# Designing a minibinder for a YbjN domain-containing protein

The target is a YbjN domain-containing protein from Bacteroidales.

Target sequence: MRQEEIVNEIIKKCGNAEIIPSMGWHFMYNGRNFFYITGKDDGMIRFCIPHLVKADGYDVTQLSEAINDTNRSVKFIKVVKLDCGSVSLNYDHKTSPDETAADIVSHIITALDFASAYLLNKLKRK

Starting binder sequence: SEEAREELVDAIADALVQLVEYQHRLRVAGLEGRGFVLRVPPENPELLRLVARAMAILEEGRRSGDPAEARRRVRREFRRWVRRFLARRR

A model of the two together, with the target as the first chain:
């Protein structure tokens, strides 16, 4: 699966994509910063939503419980709290020879969008 | 807007910092270059030097007992690089 095929599907779904040299591609979807991270190994790709929330805006226990609940409830996605206090969502995918970019890119973006909404909804609760 | 630009700077920097921190954890565990690991190879010599410096900062923080400050310093270094990168694209 070629990087160009993945980028074309991003543009088809989201309407934009901009290269960040040596890192990958940035794109906006539903008002959030998404990234497609390129690597040396064509068999592994990462999409992520970095910096979804700042941890300092929430009670430590509330945030930890929301992250755990999201990781337990939502498929495919890892929610991570970085040491700097940023919360990011990652989707790592191992590609198969039979897959095309059209088979996976829209699903990955949709799954990340859903997971972000799920986490944010949990953080709005009392 | 300036606020939207700073959020983009933070997002790019945090994505890069996450990868560098992972690489450092693998090195400390003696697993660097082993197993099935996603890597984002830097193709920019300036970024390669930044990654090497960041790895050294993280190791110094681990050894000297202030890993949180080391991580904040690494994040500042990546944010500085990202700002320069975005400025060159104007």
């Amino acid at each position: 699966m070629r990087q160009e095929e993945i980028v074309n599907e991003i543009i088809k779904k989201c309407g934009n994509a901009e290269i960040i040299p040596s890192m990958g591609w940035h794109f906006m979807y539903n008002g959030r910063n998404f990234f497609y991270i390129t690597g040396k190994d064509d068999g592994m790709i990462r999409f992520c939503i970095p910096h979804l929330v700042k941890a300092d805006g929430y009670d430590v226990t509330q945030l930890s419980e929301a992250i755990n609940d999201t990781n337990r409830s939502v498929k495919f996605i890892k929610v991570v709290k970085l040491d700097c206090g940023s919360v990011s969502l990652n989707y790592d995918h191992k590609t198969s020879p039979d897959e095309t970019a059209a088979d996976i890119v829209s699903h990955i973006i949709t799954a990340l969008d859903f997971a972000s909404a799920y986490l944010l909804n949990k953080l709005k609760r009392k | 807007s300036e606020e939207a630009r700073e959020e983009l700077v933070d997002a790019i920097a945090d994505a890069l910092v996450q990868l560098v921190e992972y690489q450092h954890r693998l090195r400390v565990a003696g697993l660097e270059g082993r197993g099935f690991v996603l890597r984002v190879p830097p193709e920019n010599p300036e970024l390669l030097r930044l990654v090497a410096r960041a790895m050294a900062i993280l190791e110094e923080g681990r050894r000297s007992g202030d890993p949180a400050e080391a991580r904040r310093r690494v994040r500042r270094e990546f944010r500085r690089w990202v700002r320069r990168f975005l400025a060159r694209r104007r």

All structures and binding effects described here are computed predictions, and none is an experimental measurement.

## Contacts with the target's loops

What happens if we change R to Q at position 71, where the binder's third helix rests against target D83? Predicted binding is much stronger, and this variant becomes the best design so far. Glutamine lies against target D83 and C84 and hydrogen bonds to their backbone, so its shorter side chain probably fits this loop better.

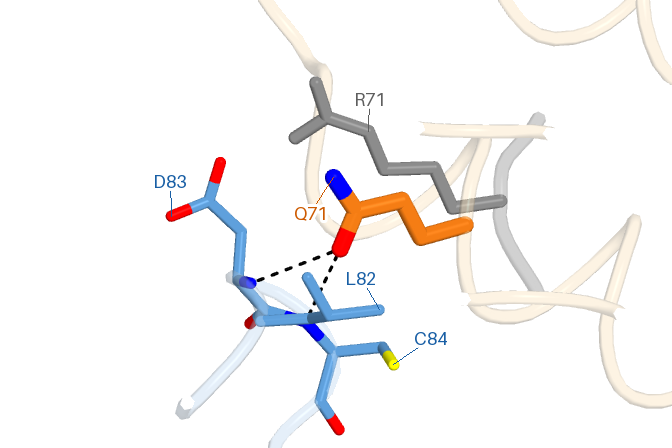
R to Q at position 71, with the old side chain in gray, the new one in orange and target L82, D83 and C84 in blue. Each close-up shows one of several predicted models, with close polar atoms joined by dashes; the text goes by what most predictions agree on, which may be fewer bonds.

With Q71 in place, what about V to L at position 37, a binder loop residue that grazes target K40? Predicted binding is essentially unchanged, so valine stays. The leucine's hydrogen bond to target K40 runs from backbone to backbone, which suggests that the side chain matters little.

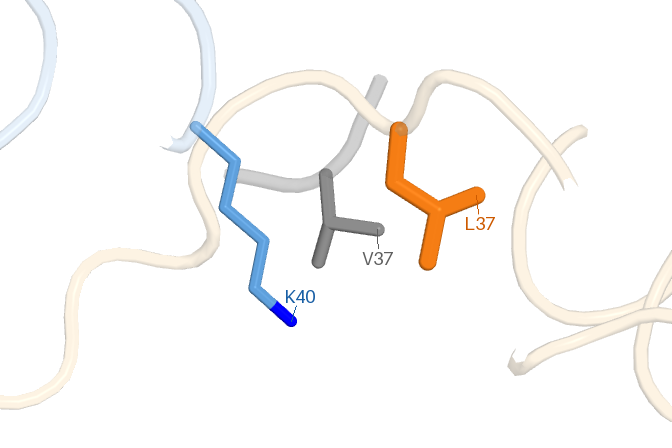
V to L at position 37, beside target K40.

## The target's sheet and its borders

Binder Q18 hydrogen bonds to target N90, while binder L38 skims target S22 and M23. What follows from Q to F at position 18 together with L to M at position 38? The modelled interaction gets much weaker, and neither is kept. Phenylalanine meets target R46, V80, L82 and N90, and methionine reaches target I37. A bulky ring may suit this partly polar site poorly, but either substitution could be responsible.

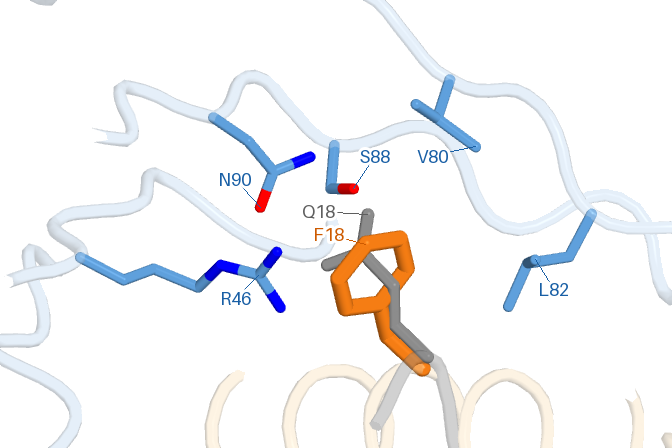
Q to F at position 18, among target R46, V80, L82 and N90.

In the first helix, binder L8 leans on target H26. How does L to D at position 8 fare? Predicted binding is greatly reduced, so leucine remains. Aspartate hydrogen bonds to target N33, but the H26 contact disappears and binder A11 parts from target F35. The new bond probably cannot repay the lost nonpolar packing.

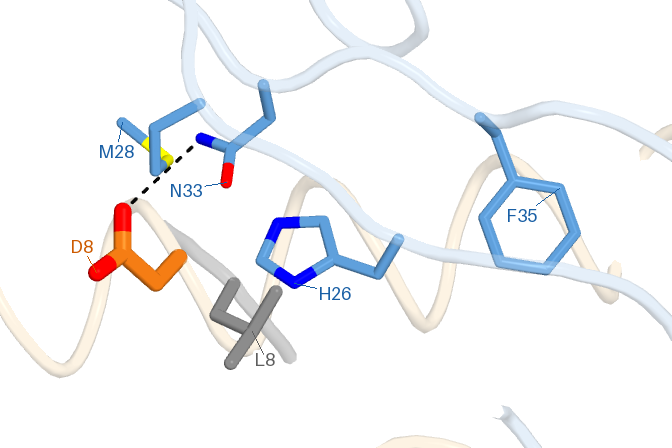
L to D at position 8, near target H26, N33 and F35.

Farther along, binder E21 touches target L82. What would you expect from E to V at position 21? Predicted binding stays about the same, and the variant is set aside. Valine also touches L82, so this contact does not seem to need a charge.

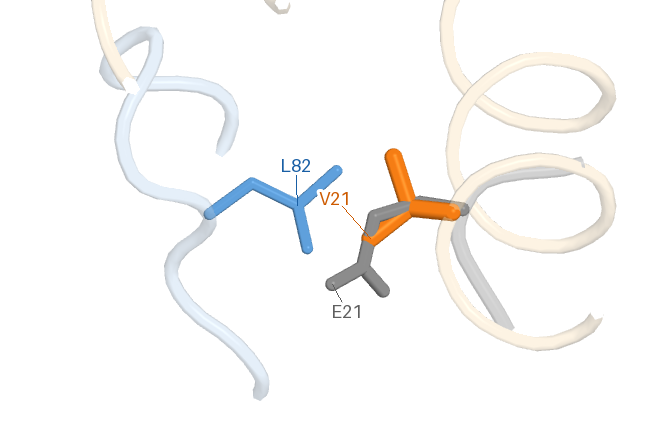
E to V at position 21, beside target L82.

Binder R72 lies against target C84. What does R to A at position 72 do? It is predicted to impair binding, and arginine is retained. Alanine hardly reaches C84, suggesting that the long arginine side chain supplies useful packing.

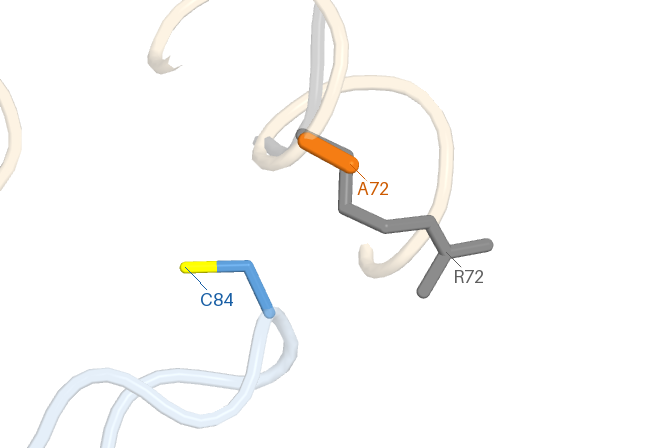
R to A at position 72, beside target C84.

Return to binder L8 and its contact with target H26. What comes of L to P at position 8? Predicted binding is far weaker, and leucine again stays. Proline only brushes target N33 and, like aspartate, gives up H26 and costs binder A11 its contact with target F35. Lacking a backbone amide hydrogen, it may also disturb the helix.

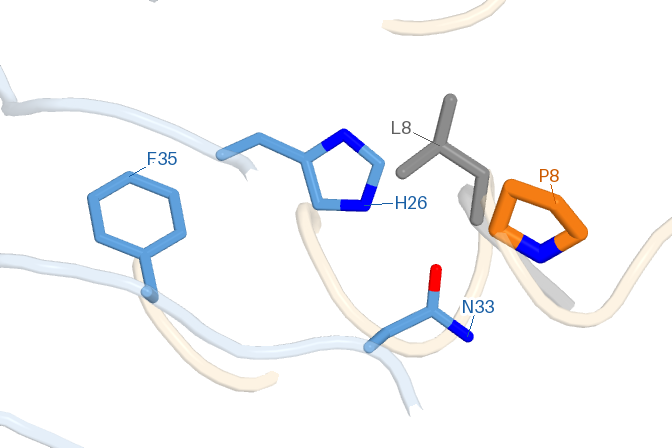
L to P at position 8, near target H26, N33 and F35.

And E to L at position 21, where the binder's glutamate touches target L82? The modelled interaction gets much weaker, so the variant is dropped. Leucine still meets L82, as does binder Q18 now. The contacts do not explain why leucine fares so differently from valine.

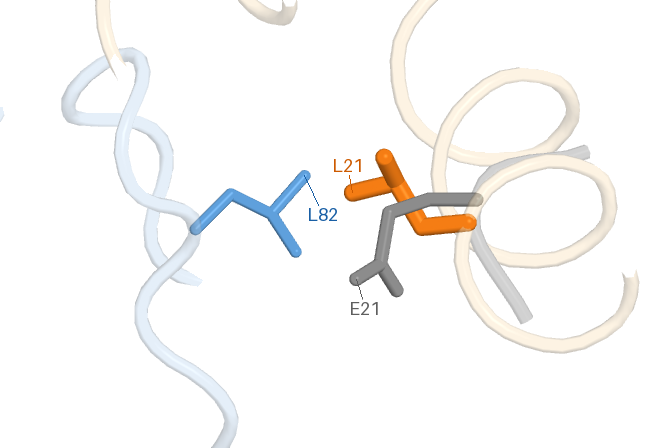
E to L at position 21, beside target L82.

Suppose we reverse the charge of that same glutamate beside target L82, with E to K at position 21? Predicted binding is sharply reduced, and lysine is not adopted. It leaves L82 and scarcely touches target D83, while binder Q71 loses its packing against target C84. These losses may outweigh any attraction to the nearby acid.

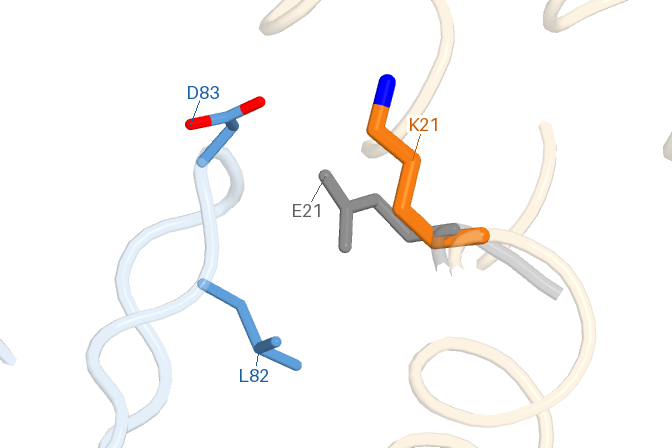
E to K at position 21, near target L82 and D83.

## The first helix and its neighbours

Binder L16 sits against target M23. How does the interface respond to L to Y at position 16? Predicted binding is improved, making this the best design so far. Tyrosine keeps M23, adds target I20 and hydrogen bonds to the backbone of target P21, which binder L47 and W81 now also contact. The ring plausibly covers this nonpolar patch while its hydroxyl finds a polar partner.

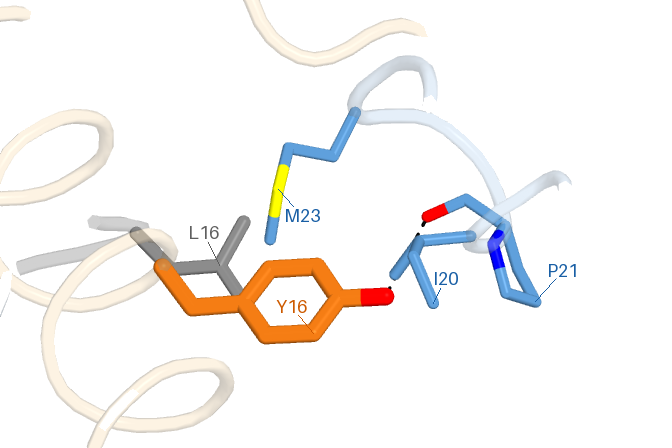
L to Y at position 16, with target I20, P21 and M23.

Binder Q18 bonds to target N90, and binder Q71 to the backbone of target D83 and C84. What if we combine Q to E at position 18 with Q to R at position 71? Predicted binding is much weaker, so both glutamines stay. Glutamate keeps the N90 bond and forms a salt bridge with target R46, but arginine loses the backbone bonds. The earlier comparison at position 71 makes arginine the likely cause, leaving the glutamate's own effect unknown.

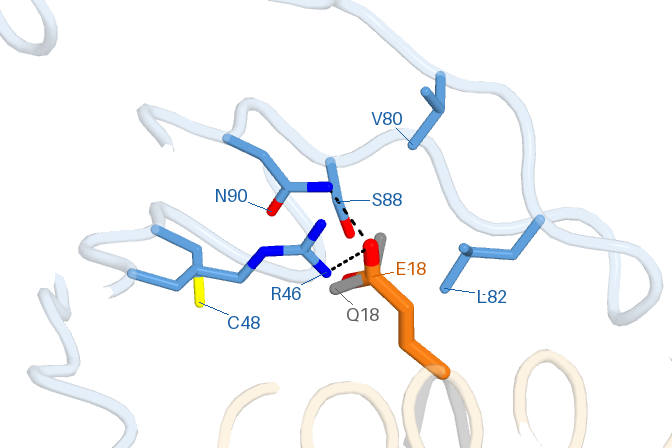
Q to E at position 18, among target R46, L82 and N90.

Binder E21 now only grazes target L82, and binder Y22 has no lasting partner on the target. Where does E to V at position 21, paired with Y to E at position 22, take us? The modelled interaction gets stronger, and both join the best design so far. Valine settles against L82, and the new glutamate forms a salt bridge with target R46. Valine alone was neutral in an earlier design, which hints that the bridge matters, although the glutamate is not tested alone.

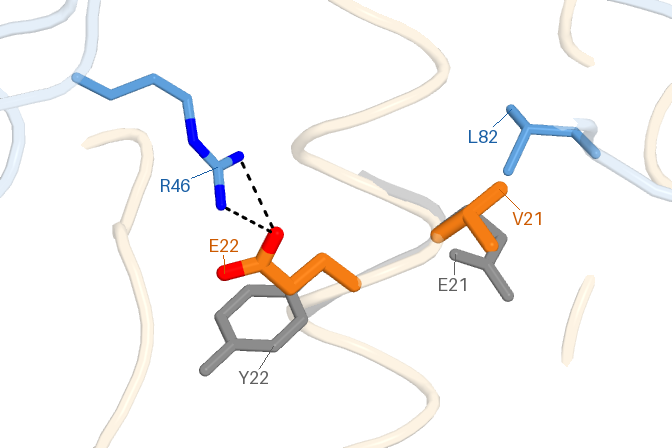
E to V at position 21 and Y to E at position 22, with target R46 and L82.

Binder Q71 still holds the backbone of target D83 and C84. What is the effect of Q to E at position 71? Predicted binding is about the same, and glutamine is kept. Glutamate also bonds to that backbone and preserves the packing, despite the like charge of D83. Fit to the loop appears to count for more than charge.

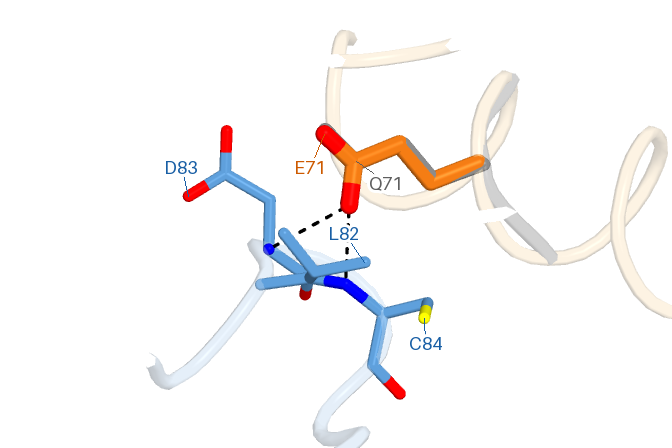
Q to E at position 71, near target L82, D83 and C84.

Binder A11 nestles against target N33 and F35, while binder V40 just reaches target S22. How do A to Y at position 11 and V to F at position 40 fare together? They are predicted to impair binding severely and are discarded. Tyrosine adds target P50 and H51, phenylalanine only skims S22 and M23, and binder F36 loses target I37, G39 and M44. Extra bulk at either position may displace the binder's loop.

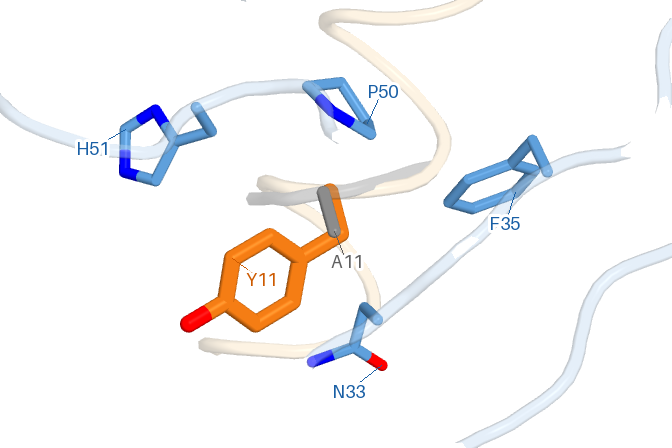
A to Y at position 11, among target N33, F35, P50 and H51.

## The rim and the adjoining strands

Binder D10 rests on target H51. Does removing its charge, with D to N at position 10, make a difference? Predicted binding hardly moves, so aspartate stays. Asparagine keeps the contact, and although binder D14 and R75 lose their hydrogen bonds to H51, that apparently costs little.

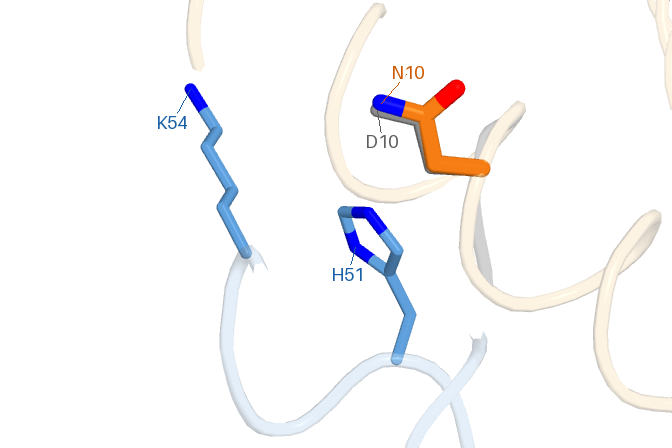
D to N at position 10, near target H51 and K54.

What about P to R at position 67, where the binder makes only glancing contact with target D83? Predicted binding is effectively unchanged, and proline remains. Arginine engages D83 no more closely, which probably leaves its charge with little to do.

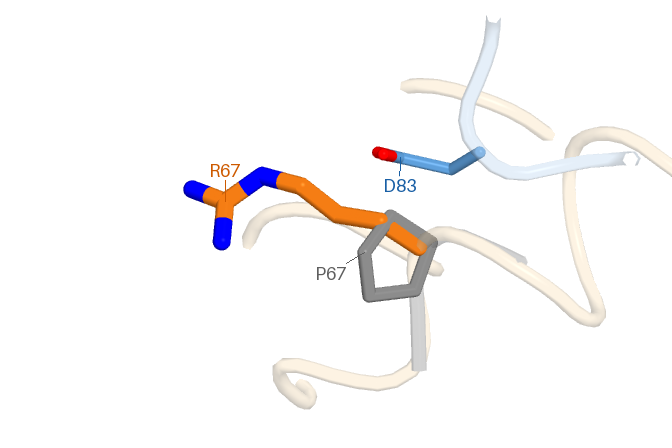
P to R at position 67, near target D83.

Binder Q18 hydrogen bonds to target N90, and binder R89 forms a salt bridge with target E18. What results from Q to L at position 18 plus R to I at position 89? The modelled interaction is about as strong as before, and neither is carried forward. Leucine contacts target V80 and L82, while isoleucine finds no steady partner. Nonpolar packing may offset the lost polar contacts, but the effects cannot be separated.

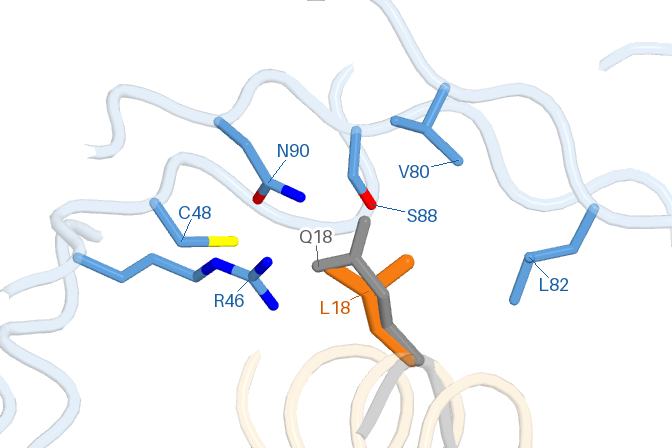
Q to L at position 18, among target V80, L82 and N90.

In the binder's loop, N44 lightly touches target P21. How does N to Y at position 44 compare? Predicted binding is much the same, so asparagine stays. The ring lies against P21 and binder R25 gains a salt bridge with target D83, while binder L38 shifts from target M23 to S22. The contacts do not show why this brings no gain.

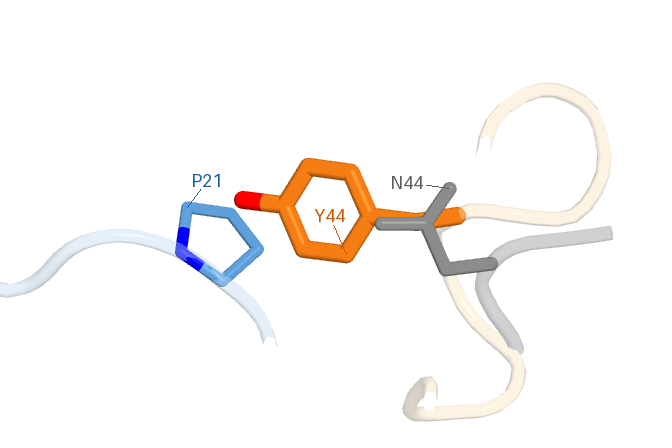
N to Y at position 44, beside target P21.

Binder Y16 covers target I20 and M23 and bonds to the backbone of P21, and binder L38 also contacts M23. What happens with Y to F at position 16 and L to M at position 38? Predicted binding is reduced, and the pair is rejected. Phenylalanine keeps the packing but lacks the hydrogen bond, and methionine leaves M23. Either loss could explain the result.

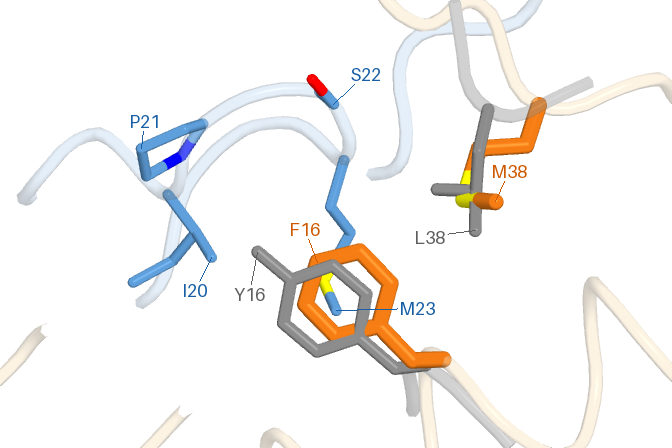
Y to F at position 16 and L to M at position 38, with target I20, P21, S22 and M23.

## The whole interface

The best design overall carries R to Q at position 71, L to Y at position 16, E to V at position 21 and Y to E at position 22. Its predicted binding is far stronger than that of the starting design, and its interface is modelled with confidence.

Final binder sequence: SEEAREELVDAIADAYVQLVVEQHRLRVAGLEGRGFVLRVPPENPELLRLVARAMAILEEGRRSGDPAEAQRRVRREFRRWVRRFLARRR

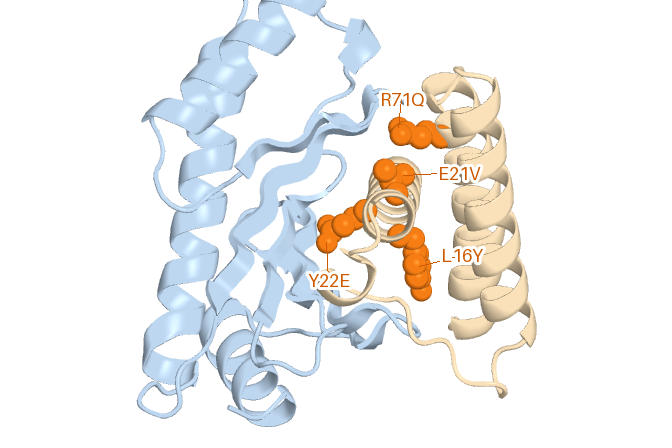
The final complex, with the target in pale blue, the binder in pale orange and side chains that differ from the start as orange spheres.

So what does this target want from a binder? The predictions favor a helix laid across its strands, with leucine at position 8 against target H26 and tyrosine at position 16 combining nonpolar packing with a bond to the target's backbone. They also favor valine at position 21 on target L82, together with glutamate at position 22 facing target R46. Binder A11, I12 and A15 cover target F35, and binder F36 spreads over the region around target M44, though none of these is tested alone.

At the target's D83 and C84 loop, the predictions favor glutamine or glutamate at binder position 71, bonding to the backbone, and a long side chain such as arginine at position 72.

They disfavor aspartate or proline at position 8, leucine or lysine at 21, arginine at 71 and alanine at 72. Aromatic rings at positions 11, 18 and 40 and methionine at 38 also call for caution, although that evidence comes only from paired substitutions.